# Minibinder mutations against a Photobacterium transposase DDE domain-containing protein

The target is a transposase DDE domain-containing protein from Photobacterium.

Target sequence: MKQAASCYQAFFSAEDRFLNPHIVPGFEPDVIVDFIQSGLTLAGCYQSGTQMPNPLLQELFLRRVFFNLLQAINHRGHSRIFRRVCWDYLHCPLLALKKFYGNSEDGRRRFQRLQREIRQVQHSSGF

Starting binder sequence: MSEYRAEDREIVKRLLVIWKESGPKDELIRLLERLAESSDDDPRKAARLRRLAQALASDGPEDAVDELDDDEFRLLVEVIVMLQPKIDRAARRQ

Co-folded model of the target and the binder:
């Protein structure tokens, strides 16, 4: 099936727009939501119970969404509006990663590392 | 600042360990080589694809991941995404 390949193309395009320093004013939420949604959709292609489950690729793309948002929140070159919207939506990939890591001891440790990353960025960014 | 972290490289290393034991590693190398041949209009990309294929051809392809720069690593992930559906079809249908 071609669904993962087209999902990746959509995600790659959305990510390029998200990383573009010249976002049209007023379109920040649209760019950010499109990036998050396309990335979560791509990761979902690898979820257990799908046609091509691959937990390593699922984790990889969930983490890519999360850390791209986190980096943008901490990037002083972005507008306050862009950074704030990223902060307000950070819970979307975070919740998906919480579900992915589950309740195993290793999964809880990996999730706690993400929580530490958030606290560090919150301190440095002032949110 | 890279969109991938060190832990993301570890994820890909684990995938490569699995694939070298189950066979898709050779298919990954062949795909990299074919993509390099079809990228003559982009010599920099073609050179990166050939370097990736050479790096992964060793007995320890997972160790090569740490030597990749960020652009090479991103390209490797892209090619893995392209290959994954072909592996799943072959394993289930044949």

All structures and effects described here are computed predictions, and real binding may differ.

## Step 1: R5Q+V77M

Binder R5, in the N-terminal loop, lies against target F67 and forms a salt bridge with E117. Binder V77, in helix 5, rests on target L60 and F61. Predicted binding after R5Q+V77M is greatly reduced, so the starting design stays.

M77 keeps valine's partners, but Q5 only grazes target Q71, and binder Y4 shifts from target L60 toward F67. The rearranged loop or the longer side chain at 77 could be responsible.

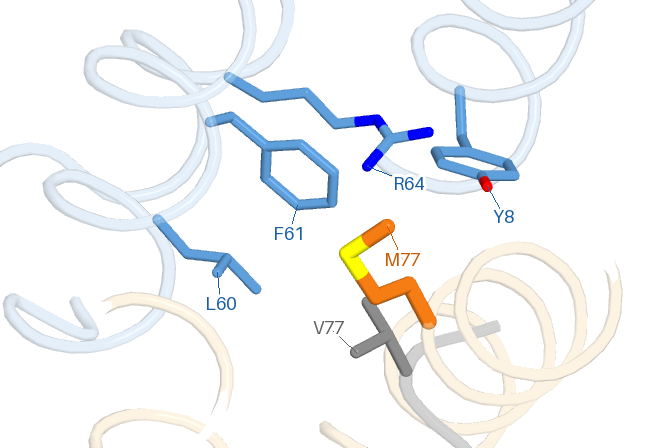
V77M beside target Y8, L60, F61 and R64, with the old side chain in gray, the new one in orange and target residues in blue. Throughout, dashed lines are the polar contacts of just the one model drawn; a bond that most other predictions lack is treated as absent in the text.

## Step 2: R5I+I18M

This step replaces binder R5, the partner of target F67 and E117, and binder I18, which brushes target L56 from helix 1. The model suggests that R5I+I18M leaves affinity lower than before, and neither mutation is kept.

M18 remains peripheral, while I5 makes no lasting contact. Isoleucine has neither arginine's reach nor its charge, which may explain the loss.

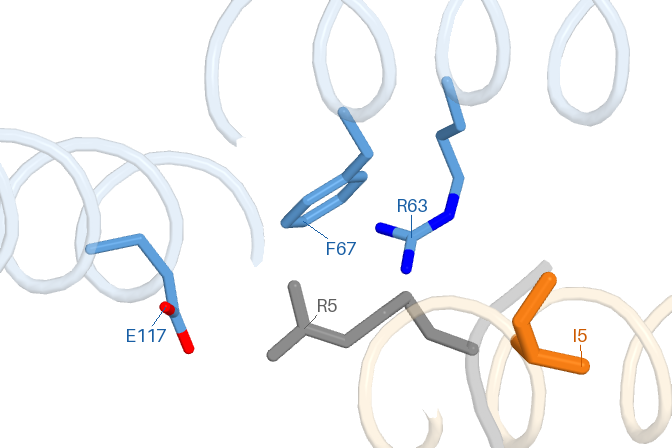
R5I with target R63, F67 and E117.

## Step 3: R14H+L15F

In helix 1, binder R14 touches target L56 and pairs with E59, though it sits near the positive R110. Binder L15 contacts target L56 and L57. The R14H+L15F variant's predicted affinity sinks far below that of the best design so far, and it is dropped.

The model cannot place this binder reliably, so there are no new contacts to interpret. Adjacent rings may fit poorly around target L56.

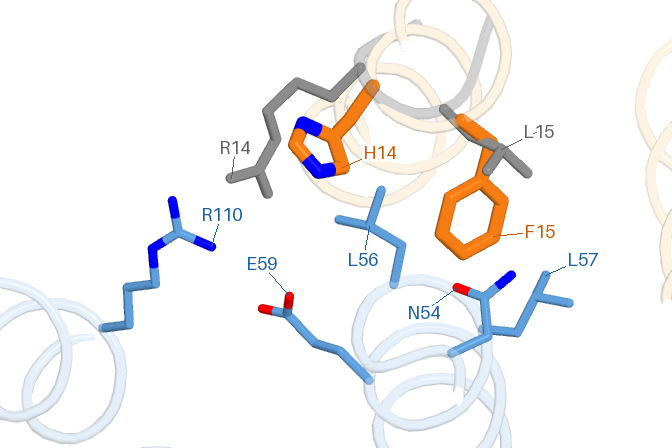
R14H+L15F laid onto the earlier design's pose, with target N54, L56, L57, E59 and R110.

## Step 4: E7W+I11A

Binder E7, in helix 1, forms salt bridges with target R63 and R113. A turn later, binder I11 nestles among target L56, E59 and L60. E7W+I11A is predicted to be highly detrimental to binding and is discarded.

No dependable binding arrangement emerges. Tryptophan removes the charge facing the arginines and alanine removes most of a hydrophobic anchor, so either could be costly.

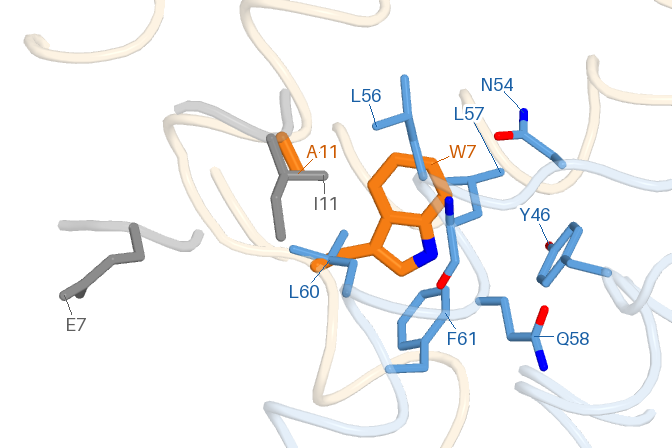
E7W+I11A laid onto the earlier design's pose, with target residues including L56, L57, L60 and F61.

## Step 5: L15F+R89Y

Binder L15 sits against target L56 and L57, whereas binder R89, in helix 5, has no consistent partner. Put simply, L15F+R89Y is expected to make the binder stick less tightly, and the starting design remains.

F15 only skims target N54 and L56, and Y89 stays out of contact. The likelier cause is that the rigid ring cannot reproduce leucine's fit.

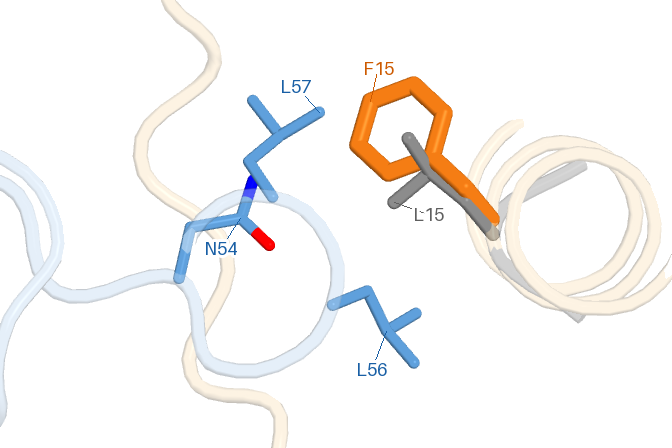
L15F with target N54, L56 and L57.

## Step 6: E7N+R74Q

Binder E7 pairs with target R63 and R113. Binder R74, in helix 5, pairs with target E15 but lies near the similarly charged R64. The E7N+R74Q form is predicted to grip the target far less tightly and is set aside.

N7 merely leans on target R63. Q74 hydrogen-bonds to target Y8 and R64 and touches F12, while binder Y4 displaces R5 at target F67. The neutral amides apparently cannot make up for the lost salt bridges.

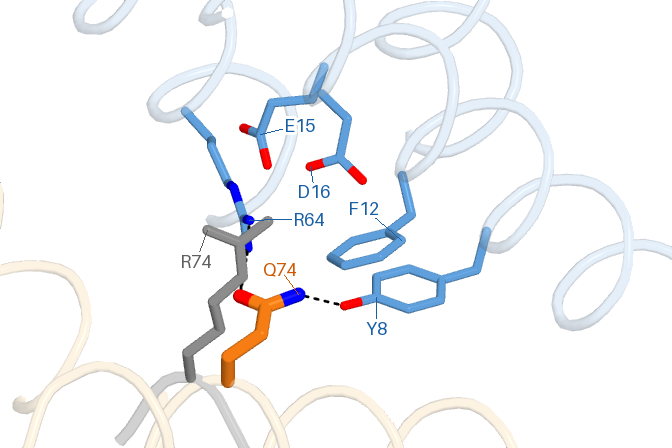
R74Q with target Y8, F12, E15, D16 and R64.

## Step 7: E7Q+R14T

Both positions carry helix 1 salt bridges, binder E7 to target R63 and R113, and binder R14 to target E59. Modelled binding after E7Q+R14T is reduced, so the pair is not retained.

Q7 hydrogen-bonds to target R63, T14 keeps only the L56 contact, and binder Y4 again moves onto target F67. A neutral hydrogen bond may be a weak substitute for a carboxylate among arginines, although the mutation at 14 could contribute.

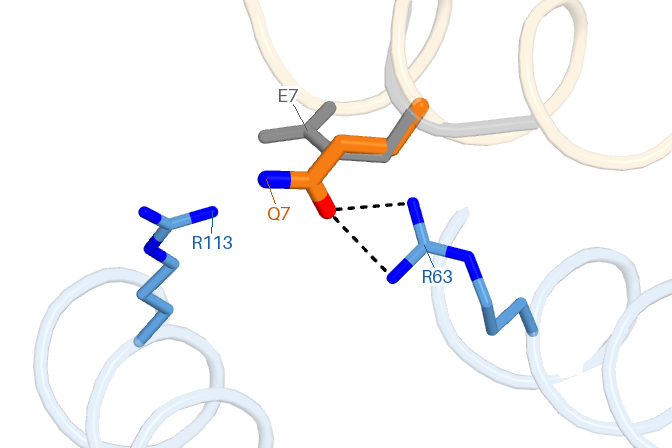
E7Q with target R63 and R113.

## Step 8: R5Q+R92A

Binder R5 engages target F67 and E117, and binder R92, late in helix 5, hydrogen-bonds to the backbone of target Q51. The model suggests that R5Q+R92A lowers affinity, and the starting design still leads.

The loop rearranges as in step 1. A92 makes no regular contact, and binder D88 leaves target M52, so both ends of the interface seem to loosen. The loss is smaller than in step 1, hinting that V77M carries its own cost.

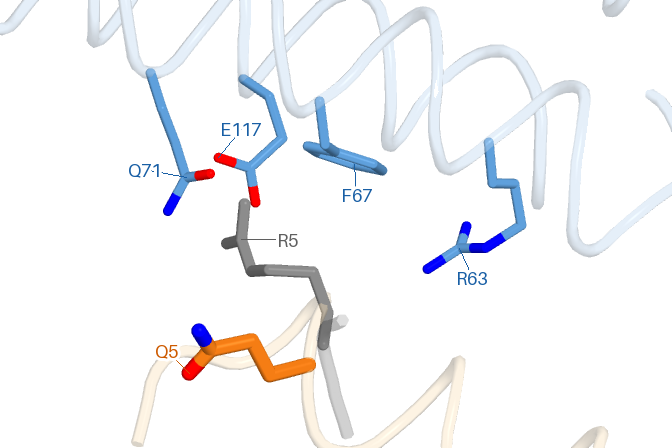
R5Q with target R63, F67, Q71 and E117.

## Step 9: R14H+E78N

Binder R14 touches target L56, close to both E59 and R110. Binder E78, in helix 5, rests against target Y8. The R14H+E78N variant's predicted affinity rises above that of the starting design, and it becomes the best design so far.

H14 keeps L56 and sheds both the salt bridge and the nearby positive charge. N78 contacts target F12 and hydrogen-bonds to R64, and the backbone of binder M1 bonds to target Q71. Relief of repulsion at 14 or a better fit at 78 could explain the gain. Histidine's acceptability here points toward L15F, or the combination, as the problem in step 3.

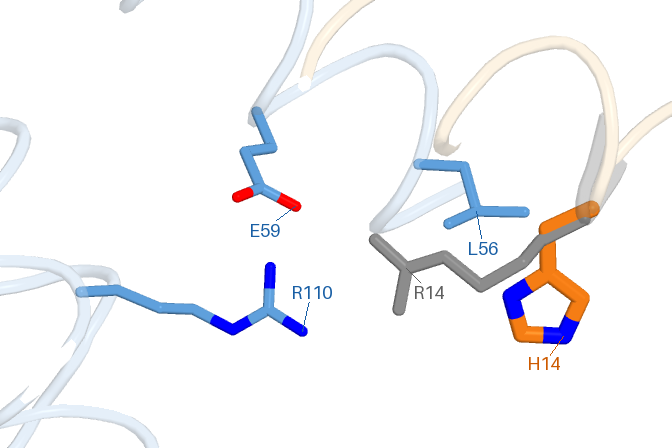
R14H with target L56, E59 and R110.

## Step 10: E7Q+M82Y

In the updated design, binder E7 pairs with target R63, R110 and R113, despite the nearby negative E59. Binder M82, in helix 5, touches target Y8. E7Q+M82Y is predicted to be detrimental to binding and is not adopted.

Q7 hydrogen-bonds to target E59 and R113 and lies along R63 and R110, while Y82 hardly reaches Y8. As in step 7, glutamine finds partners but seems not to replace the charge. The looser contact at 82 may also matter.

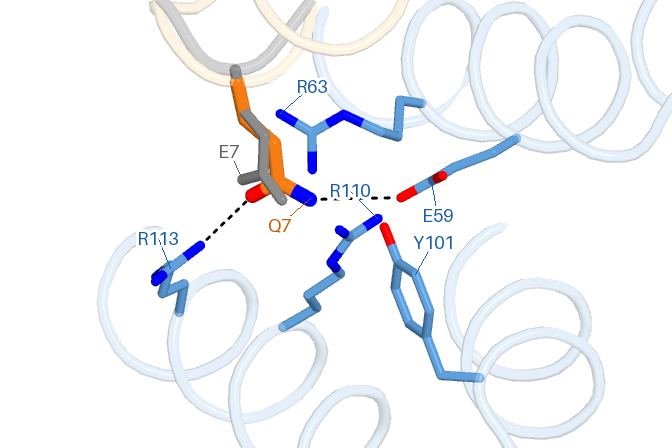
E7Q with target E59, R63, Y101, R110 and R113.

## Step 11: I11K+M82Y

Binder I11 sits among target L56, E59 and L60, and binder M82 meets target Y8. I11K+M82Y is expected to make the binder stick much less tightly, so the step 9 design stays.

The model finds no trustworthy placement. Because M82Y accompanies a milder loss in step 10, suspicion falls on lysine, whose charge would be unwelcome against leucines.

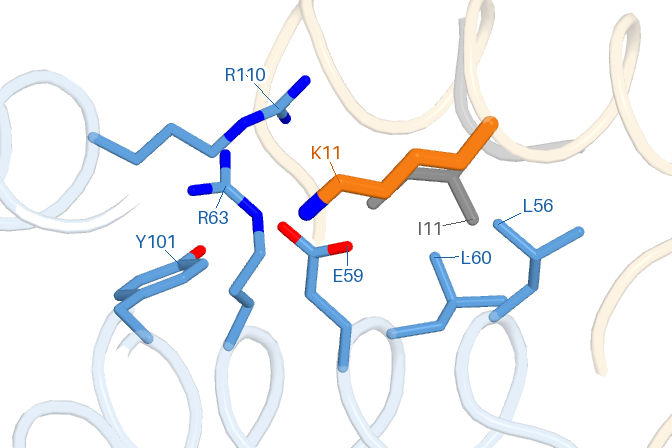
I11K laid onto the earlier design's pose, with target L56, E59, L60, R63, Y101 and R110.

## Step 12: L15S+Q84H

Binder L15 contacts target L56 and L57, and binder Q84, in helix 5, lies against target M52. The L15S+Q84H form is predicted to grip far less tightly and is left behind.

The modelled complex is too uncertain to read. Small, polar serine would plausibly leave the target leucines uncovered, but histidine's share of the loss is unknown.

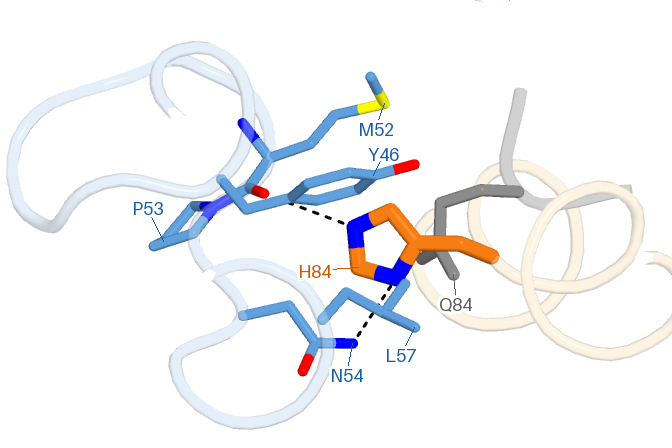
Q84H with target Y46, M52, P53, N54 and L57.

## Step 13: E3D+Y4H

In the N-terminal loop, binder E3 touches target N68, and binder Y4 lies along target R64 and hydrogen-bonds to it. Predicted binding after E3D+Y4H is essentially unchanged, and the step 9 design is retained.

D3 disengages, while H4 rests on target F67 and bonds to R63 through its backbone. Binder R5 loses target F67 and E117, and binder M82 gains target F12. The loop seems able to trade contacts, so the R5 salt bridge is not always required.

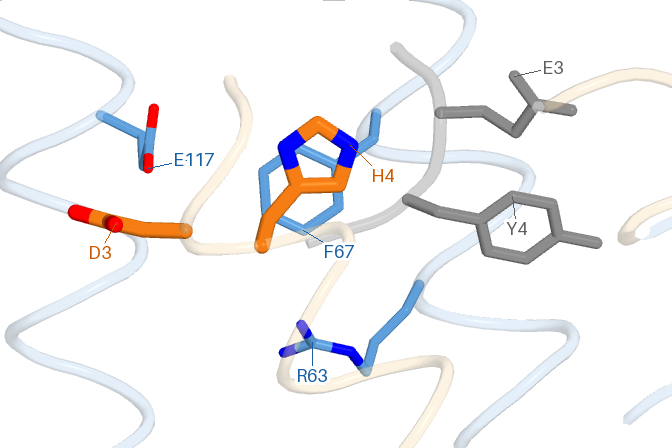
E3D+Y4H with the old binder laid onto the new pose, showing target R63, F67 and E117.

## Step 14: N78L+P85E

Binder N78 touches target F12 and hydrogen-bonds to R64, and binder P85, further along helix 5, touches target A5. The model suggests that N78L+P85E leaves affinity higher than before, and both mutations join the best design so far.

L78 fits against target Y8 and F12, while E85 only brushes S6 and Y8. Binder R74 gains a salt bridge to target E15 and engages both the backbone and side chain of F12. Leucine probably suits this aromatic surface, though removing proline may also steady the helix.

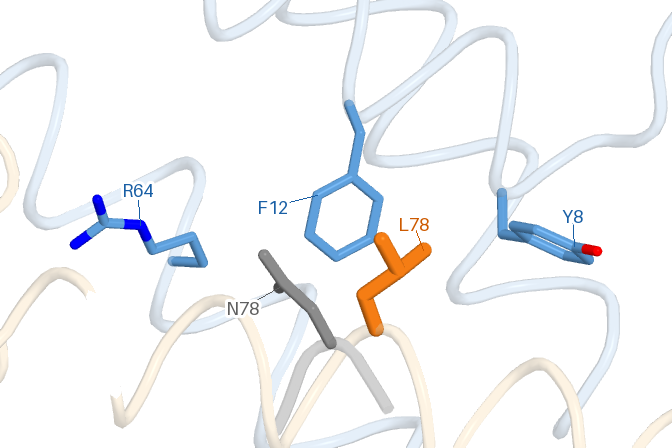
N78L with target Y8, F12 and R64.

## Step 15: V77E+Q84N

Binder V77 rests on target L60 and F61. Binder Q84 now hydrogen-bonds to target N54 and touches L57. The V77E+Q84N variant's computed affinity falls far below that of the best design so far, and it is rejected.

E77 gains a salt bridge with target R64 but loses F61, and the shorter N84 keeps L57 without the N54 bond. Placing a carboxylate in a hydrophobic patch may cost more than the salt bridge returns.

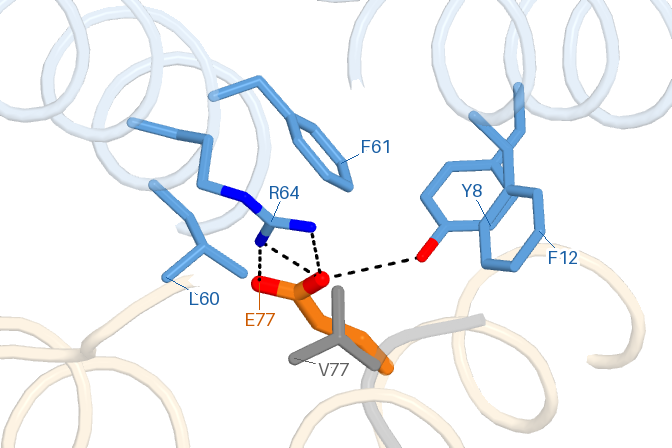
V77E with target Y8, F12, L60, F61 and R64.

## Step 16: L15I+R92A

Binder L15 contacts target L56, and binder R92 only grazes target Q51. L15I+R92A is predicted to be detrimental to binding, so the step 14 design stays.

I15 touches both target L56 and L57, and A92 has no persistent partner. These contacts do not readily explain the loss.

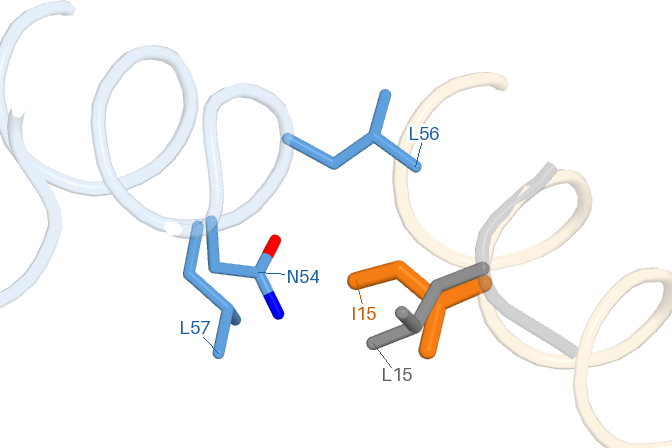
L15I with target N54, L56 and L57.

## The resulting design

The best design overall comes from step 14 and differs from the start by R14H+E78L+P85E. It is predicted to bind far better than the starting design, with a confidently modelled interface.

Final binder sequence: MSEYRAEDREIVKHLLVIWKESGPKDELIRLLERLAESSDDDPRKAARLRRLAQALASDGPEDAVDELDDDEFRLLVLVIVMLQEKIDRAARRQ

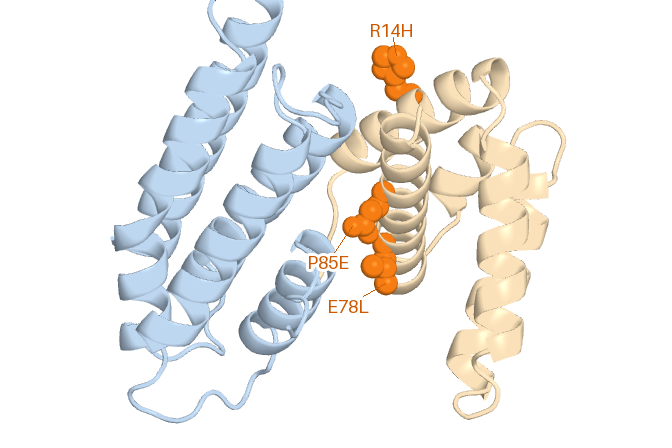
The whole final complex, with the target in pale blue, the binder in pale orange and side chains that differ from the start as orange spheres.

## What this target wants from a binder

The predictions favor aliphatic side chains over the target's hydrophobic surface. Binder I11, V12 and L15 cover the target L56 and L60 region, while binder V77, L78, V81 and M82 cover target L60, F61, Y8 and F12. Shape appears to matter too, since every variant replacing I11, L15 or V77 fares worse. All mutations come in pairs, so individual assignments remain inferences.

Around this core, the predictions favor complementary charges, with binder E7 and D8 facing target R63, and binder R74 facing target E15 and D16. Binder position 14 can forgo its salt bridge when histidine keeps the L56 contact, and binder Q84 has the reach to bond to target N54. The N-terminal loop tolerates some rearrangement, although variants replacing R5, like those replacing R92, all lose ground.

The models argue against charged or very small residues in the hydrophobic core, an aromatic ring at binder position 15, and neutral replacements for binder E7, even when these offer new hydrogen bonds.